# Mutating a minibinder against a SpoIIAA-like protein

The target is a SpoIIAA-like protein from Cytophagales.

Target sequence: MKKEFKRPNGKEIYVTITFEKANDLVYVDWNGFLTVDQVKAGSEELLKIIKEVKCNKVLVDNRKVSGPWQAANEWYQTDWNPRAAKEGLSDMAVIMSDNIFTQLSLQGFTKATKGAYTVAIFNSEPDARKWLKEQVAVAK

Starting binder: MSEELREEIKEVFTEYGFPKADEFLDKNPDYIDEAFDAAQDDNGFTYAEFAEYLAENFEDIYEELI

The two are predicted to dock like this:
Amino acid sequence: MKKEFKRPNGKEIYVTITFEKANDLVYVDWNGFLTVDQVKAGSEELLKIIKEVKCNKVLVDNRKVSGPWQAANEWYQTDWNPRAAKEGLSDMAVIMSDNIFTQLSLQGFTKATKGAYTVAIFNSEPDARKWLKEQVAVAK
Amino acid sequence: MSEELREEIKEVFTEYGFPKADEFLDKNPDYIDEAFDAAQDDNGFTYAEFAEYLAENFEDIYEELI
Repeated sequence: MKKEFKRPNGKEIYVTITFEKANDLVYVDWNGFLTVDQVKAGSEELLKIIKEVKCNKVLVDNRKVSGPWQAANEWYQTDWNPRAAKEGLSDMAVIMSDNIFTQLSLQGFTKATKGAYTVAIFNSEPDARKWLKEQVAVAK
Repeated sequence: MSEELREEIKEVFTEYGFPKADEFLDKNPDYIDEAFDAAQDDNGFTYAEFAEYLAENFEDIYEELI
């Protein structure tokens, strides 16, 4: 399963979400300057896919992201993260951006997510994928 | 960085109470220019919309950027 989402004022894809059955993970590929509204909308679509495929592992790719999204982190903490954890999300690996503004937003996300599910940050895709493969589902 | 973009960011940052806007702008010129070009190309942001968006997203972390 692969879903692509386009910006309201253009035809460009701002996020692609793929369920990788063979790897038992959901891959999220964010692109470009994301507004807080786009971050929220894409995250809602991610949650729908997590519920549909019942996958506990997510790989987030921030390498092509520009600009900050720090203002979304309160929403993640108070709304999205509790719902995602309730649906069974246990482990998220994030491949970081070279963009300093995006990196600082990711730091805020990690703090906002503490206690909801495990988040780990990587500077390479192979390392992120290896870490996810090694994670064991949370015991009841 | 165009003078128009620079002045808009300074005006908005002053409204948010952010100190040393000139130092921030001089320290981060390539990142700001790249971000504005992407914001304009991807979302049609004006200078004012971009400056406000930066301030909203920097409010808790601005000191780390200067």

All structures and binding effects here come from computation, not measurement.

## Asparagine in place of Glu56

Problem: Binder Glu56, in helix 3, only grazes target Ala71. Does asparagine here tend to improve or spoil binding?

Solution: It is predicted to do neither, so the starting design remains the incumbent. Asn56 also just brushes Ala71, and binder Tyr53 loses its hydrogen bond to the target's Val36 backbone. Position 56 is probably too peripheral to matter much.

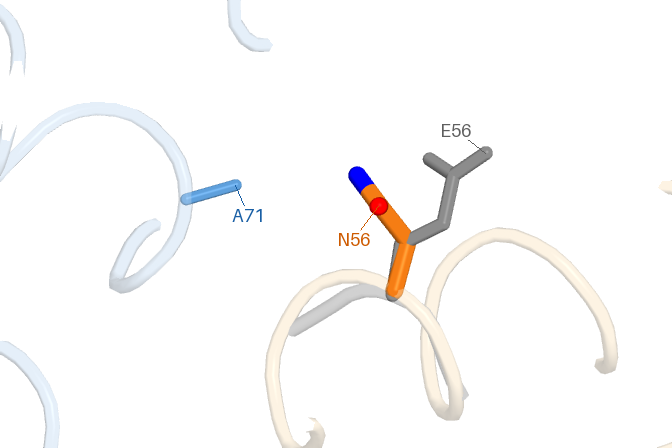
Asparagine in place of Glu56 near Ala71, with the old side chain gray, the new one orange and target residues blue. Throughout, dashed lines are the polar contacts of just the one model drawn; the description keeps to bonds found in a majority of the models.

## Leucine in place of Asn57

Problem: Binder Asn57, in helix 3, packs against target Pro68, Trp69 and Ala71 and hydrogen-bonds to the backbone of Gln70 and Ala71. Comment on whether leucine favours or disfavours binding.

Solution: It strongly disfavours predicted binding and is discarded. The mutant cannot be placed reliably on the target. Leucine is close to asparagine in size but lacks its amide, so lost hydrogen bonding is a plausible cause.

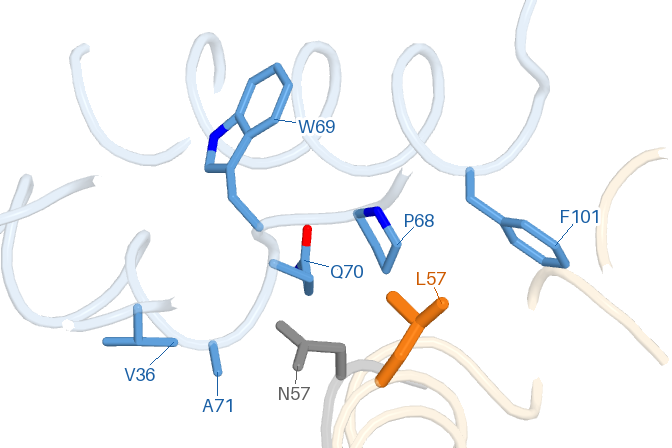
Leucine in place of Asn57, with target Pro68, Trp69, Gln70 and Ala71.

## Leucine in place of Tyr31

Problem: Binder Tyr31, in helix 2, rests on target Ile100 and Phe101. Assess whether the leucine mutant is likely to gain or lose affinity.

Solution: A large gain is predicted, and this mutant becomes the incumbent. Leu31 keeps both contacts. Binder Ala35 and Leu54 now reach target Phe101, while binder Ile32 leaves it. A smaller nonpolar side chain may let the helices settle better around that ring.

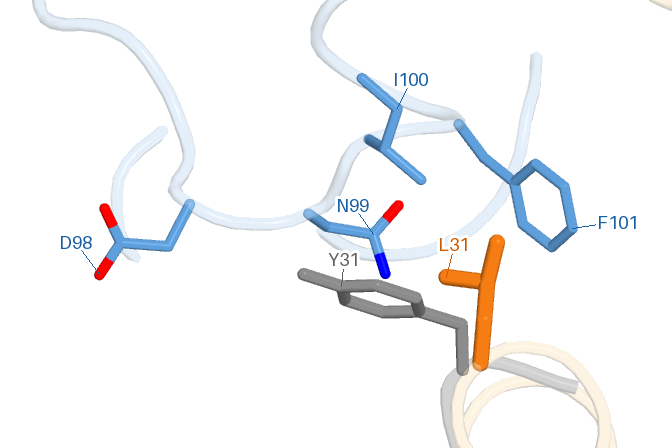
Leucine in place of Tyr31, with target Ile100 and Phe101.

## Alanine in place of Asn43

Problem: Binder Asn43, in helix 2, hydrogen-bonds to target Gln38 and the backbone of Phe33. Would the alanine mutant be preferred over the incumbent?

Solution: No, the incumbent is predicted to bind far better. Ala43 makes only glancing contact with target Phe33 and Thr35. A methyl group can supply neither hydrogen bond, which probably outweighs a new one between binder Asp60 and target Gln70.

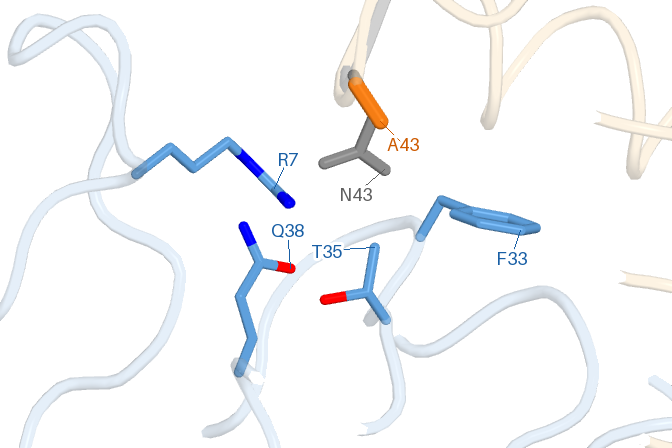
Alanine in place of Asn43, with target Phe33, Thr35 and Gln38.

## Leucine in place of Asn57, with Leu31 present

Problem: In the incumbent, Asn57 touches target Pro68 and Trp69 and bonds to the backbone of Gln70 and Ala71. Should leucine here be considered a gain-of-binding mutation?

Solution: No, it loses a great deal of predicted binding and is dropped. Again no dependable bound arrangement emerges. The improvement at position 31 apparently cannot make up for the missing amide.

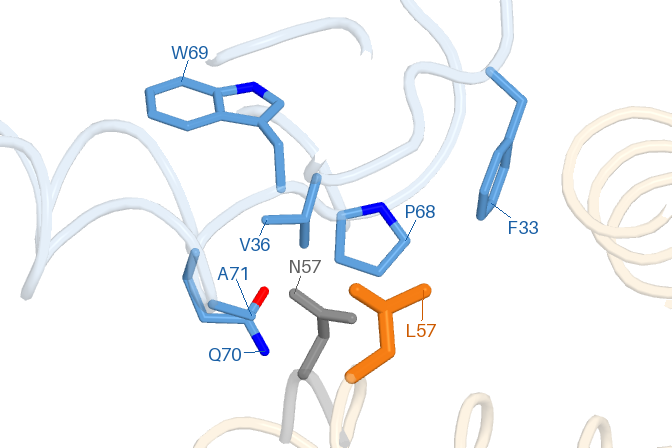
Leucine in place of Asn57, with target residues Pro68 through Ala71.

## Serine in place of Leu31

Problem: Binder Leu31 lies against target Ile100 and Phe101. Does serine tend to improve or spoil binding?

Solution: It spoils predicted binding badly, so leucine stays. Ser31 still touches Ile100 and hydrogen-bonds to its backbone, while its own backbone bonds to target Asn99, but it misses Phe101. Polar bonds seem a poor exchange for covering this hydrophobic patch.

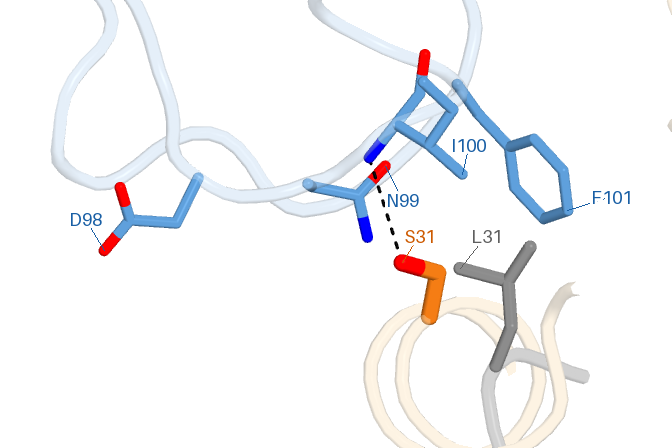
Serine in place of Leu31, with target Asn99, Ile100 and Phe101.

## Valine in place of Asn57

Problem: Binder Asn57 meets target Pro68 and Trp69, with hydrogen bonds to the Gln70 and Ala71 backbone. Comment on whether valine favours or disfavours binding.

Solution: It heavily disfavours binding in the model, and the incumbent stands. Val57 retains only the Pro68 contact. Like leucine, valine offers nothing to the target's polar backbone groups, which likely explains the loss.

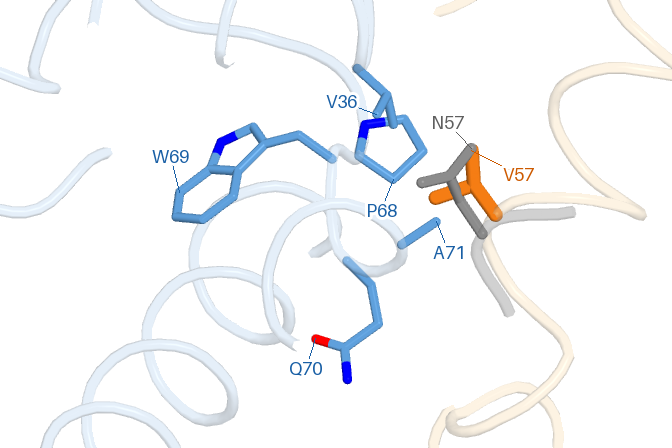
Valine in place of Asn57, with target Pro68, Trp69, Gln70 and Ala71.

## Valine in place of Phe58

Problem: Binder Phe58, in helix 3, presses on target Phe101. Assess whether the valine mutant is likely to gain or lose affinity.

Solution: It is predicted to gain affinity and becomes the incumbent. Val58 still reaches Phe101. Binder Asn57 regains contact with target Ala71, and binder Phe45 replaces Asp42 in packing against target Phe33. Less bulk may let helix 3 seat more comfortably.

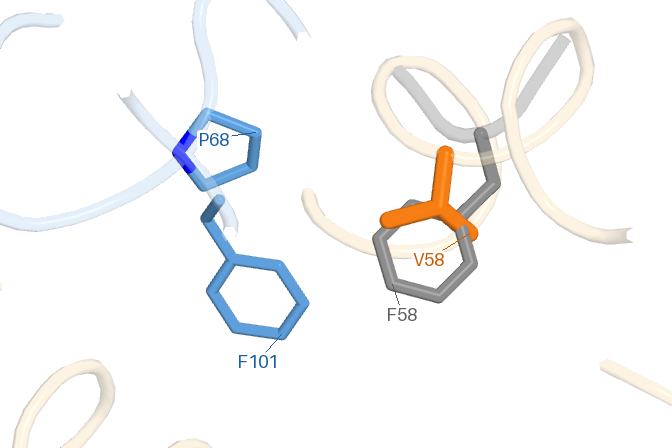
Valine in place of Phe58, with target Pro68 and Phe101.

## Methionine in place of Leu31

Problem: Binder Leu31 covers target Ile100 and Phe101. Would the methionine mutant be preferred over the incumbent?

Solution: No, the incumbent's predicted binding is much stronger. Met31 lies against target Asn99 and Ile100, away from Phe101. Binder Val58 also loses Phe101, although binder Ile32 picks it up. Hydrophobicity alone seems insufficient, and leucine's compact, branched shape probably matters.

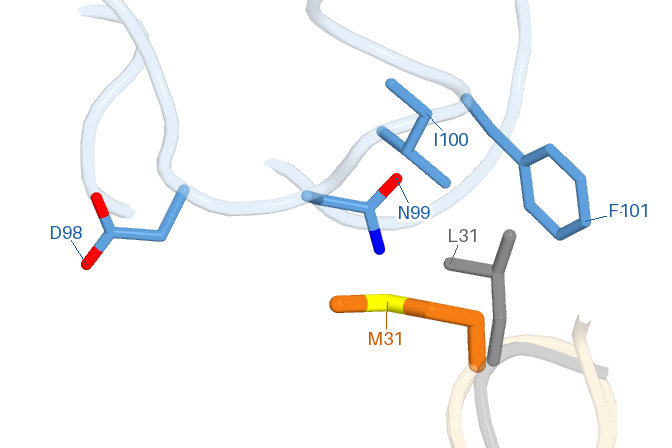
Methionine in place of Leu31, with target Asn99, Ile100 and Phe101.

## Serine in place of Ala35

Problem: Binder Ala35, in helix 2, sits against target Phe101. Should serine here be considered a gain-of-binding mutation?

Solution: Yes, it gains predicted binding and is carried forward. Ser35 keeps the Phe101 contact and hydrogen-bonds to target Asn99, which binder Leu31 now touches too. The hydroxyl appears to add a polar link while staying small enough to preserve the packing.

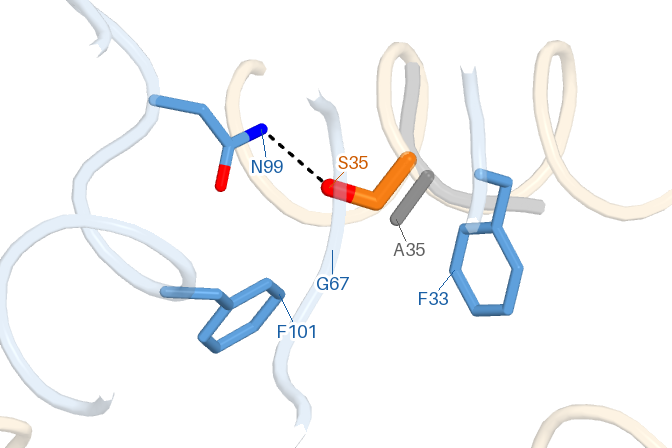
Serine in place of Ala35, with target Asn99 and Phe101.

## Asparagine in place of Ile61

Problem: Binder Ile61, in the loop after helix 3, contacts target Gln70 and Leu104. Does asparagine tend to improve or spoil binding?

Solution: It seems to do neither in the prediction, so isoleucine stays. Asn61 keeps only the Leu104 contact, and binder Glu64 loses touch with that residue. This packing probably contributes little.

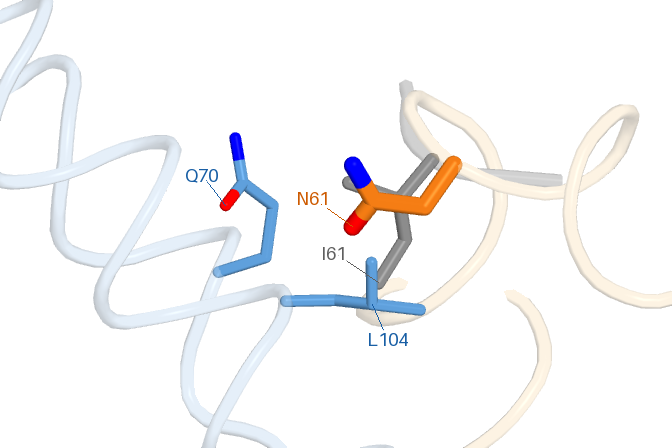
Asparagine in place of Ile61, with target Gln70 and Leu104.

## Glutamate in place of Asp42

Problem: Binder Asp42, in helix 2, packs and forms a salt bridge with target Arg7, hydrogen-bonds to the Phe33 backbone and lies near the like-charged Glu12. Comment on whether glutamate favours or disfavours binding.

Solution: It disfavours predicted binding and is not kept. Glu42 preserves the salt bridge and hydrogen bond and adds contact with target Gly32. However, binder Leu31 and Ser35 both lose target Asn99, suggesting that the longer side chain nudges helix 2 out of position.

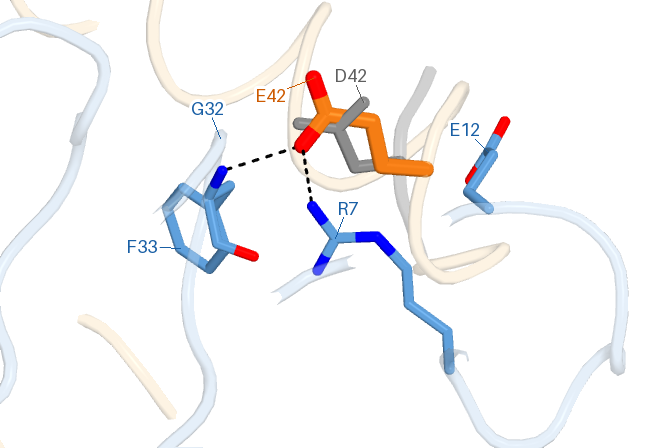
Glutamate in place of Asp42, with target Arg7, Glu12, Gly32 and Phe33.

## Aspartate in place of Glu34

Problem: Binder Glu34, in helix 2, just skims target Asn99. Assess whether the aspartate mutant is likely to gain or lose affinity.

Solution: Likely neither; predicted affinity holds, and the incumbent is unchanged. Asp34 makes no lasting contact with the target. Shortening a marginal side chain while keeping its charge presumably costs little.

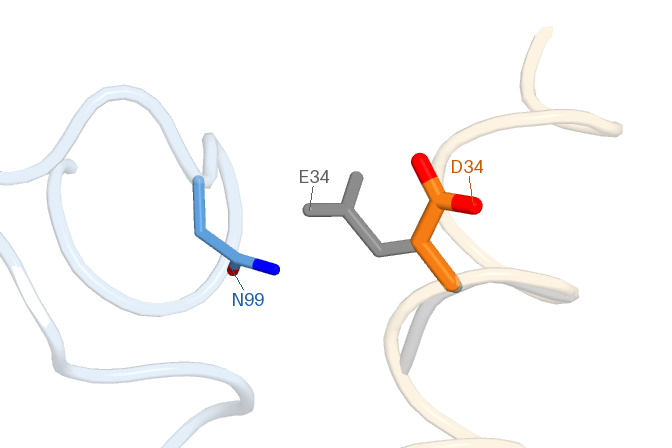
Aspartate in place of Glu34, with target Asn99.

## Valine in place of Asn57, with Ser35 and Val58 present

Problem: Binder Asn57 now packs against target Pro68, Trp69 and Ala71 while bonding to the Gln70 and Ala71 backbone. Would the valine mutant be preferred over the incumbent?

Solution: No, the incumbent is expected to bind far better. Val57 touches Pro68, Trp69 and Gln70 without forming either hydrogen bond, and binder Phe45 loses target Phe33 and Thr35. Packing alone again seems unable to replace the amide.

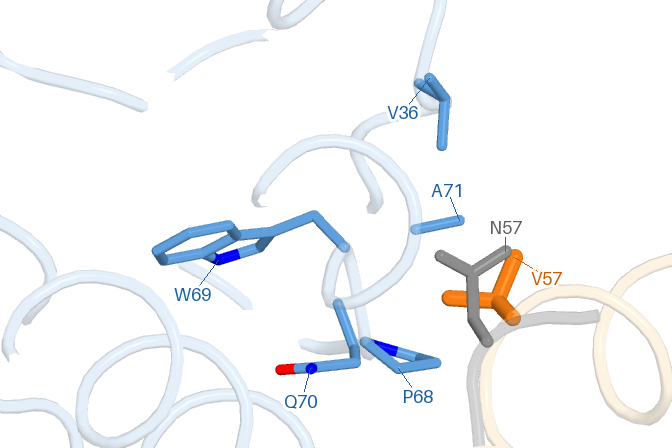
Valine in place of Asn57, with target residues Pro68 through Ala71.

## Asparagine in place of Glu56, with Leu31, Ser35 and Val58 present

Problem: Binder Glu56 still makes only light contact with target Ala71. Should asparagine here be considered a gain-of-binding mutation?

Solution: No, the predicted effect is neutral, and glutamate stays. Asn56 brushes Ala71 in the same way, and no other contacts change. The negative charge here appears dispensable.

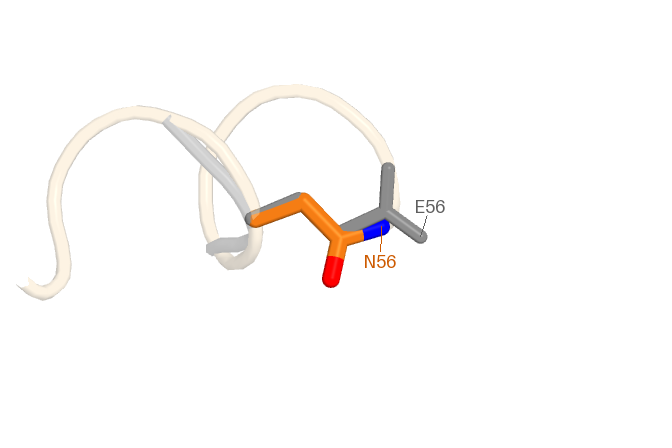
Asparagine in place of Glu56, with no target residue near enough to be drawn.

## Tryptophan in place of Asn57

Problem: Binder Asn57 nestles against target Pro68, Trp69 and Ala71, hydrogen-bonded to the backbone of Gln70 and Ala71. Does tryptophan tend to improve or spoil binding?

Solution: It severely spoils predicted binding and is discarded. The model finds no convincing placement for the mutant. The bulky indole can donate a hydrogen bond but probably cannot reproduce the small amide's geometry.

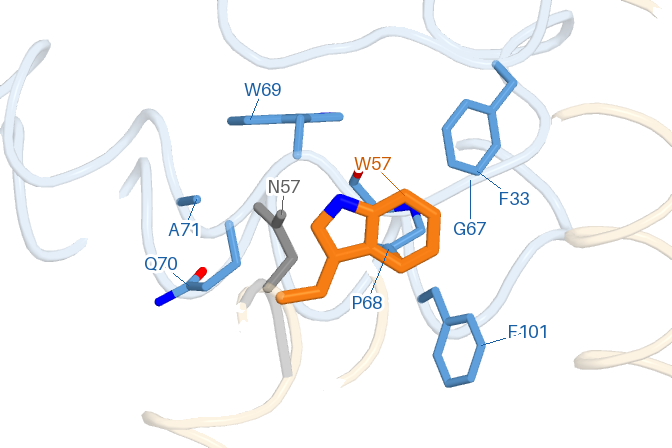
Tryptophan in place of Asn57, with target residues Gly67 through Ala71 and Phe101.

## The resulting design

The best design carries leucine in place of Tyr31, serine in place of Ala35 and valine in place of Phe58. It is predicted to bind far better than the starting binder, with a confidently modelled interface.

Final sequence: MSEELREEIKEVFTEYGFPKADEFLDKNPDLIDESFDAAQDDNGFTYAEFAEYLAENVEDIYEELI

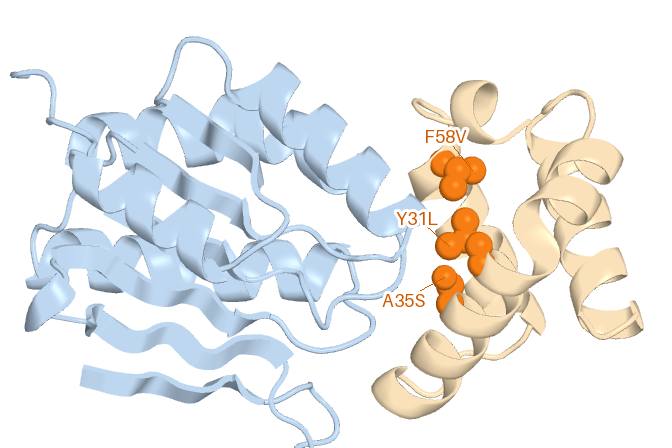
The final complex, with the target pale blue, the binder pale orange and the side chains that differ from the start as orange spheres.

## What this target wants from a binder

Around target Ile100 and Phe101, the predictions favour compact nonpolar side chains. Binder position 31 does much better with leucine than with tyrosine, methionine or serine, and position 58 prefers valine to phenylalanine. Serine at binder position 35 adds a hydrogen bond to neighbouring target Asn99.

They also favour short polar side chains at three binder positions: Asn57 for the target's Gln70 and Ala71 backbone, Asn43 for target Gln38 and the Phe33 backbone, and Asp42 for target Arg7. Avoid hydrophobic replacements at 57, alanine at 43 and the longer glutamate at 42.

In the model, binder Tyr53 spans target Phe33, Thr35, Val36 and Pro68, while binder Phe45 and Phe50 also pack against Phe33, though no mutation tests these aromatics. Binder positions 34, 56 and 61 tolerate the mutations tried, with no predicted gain.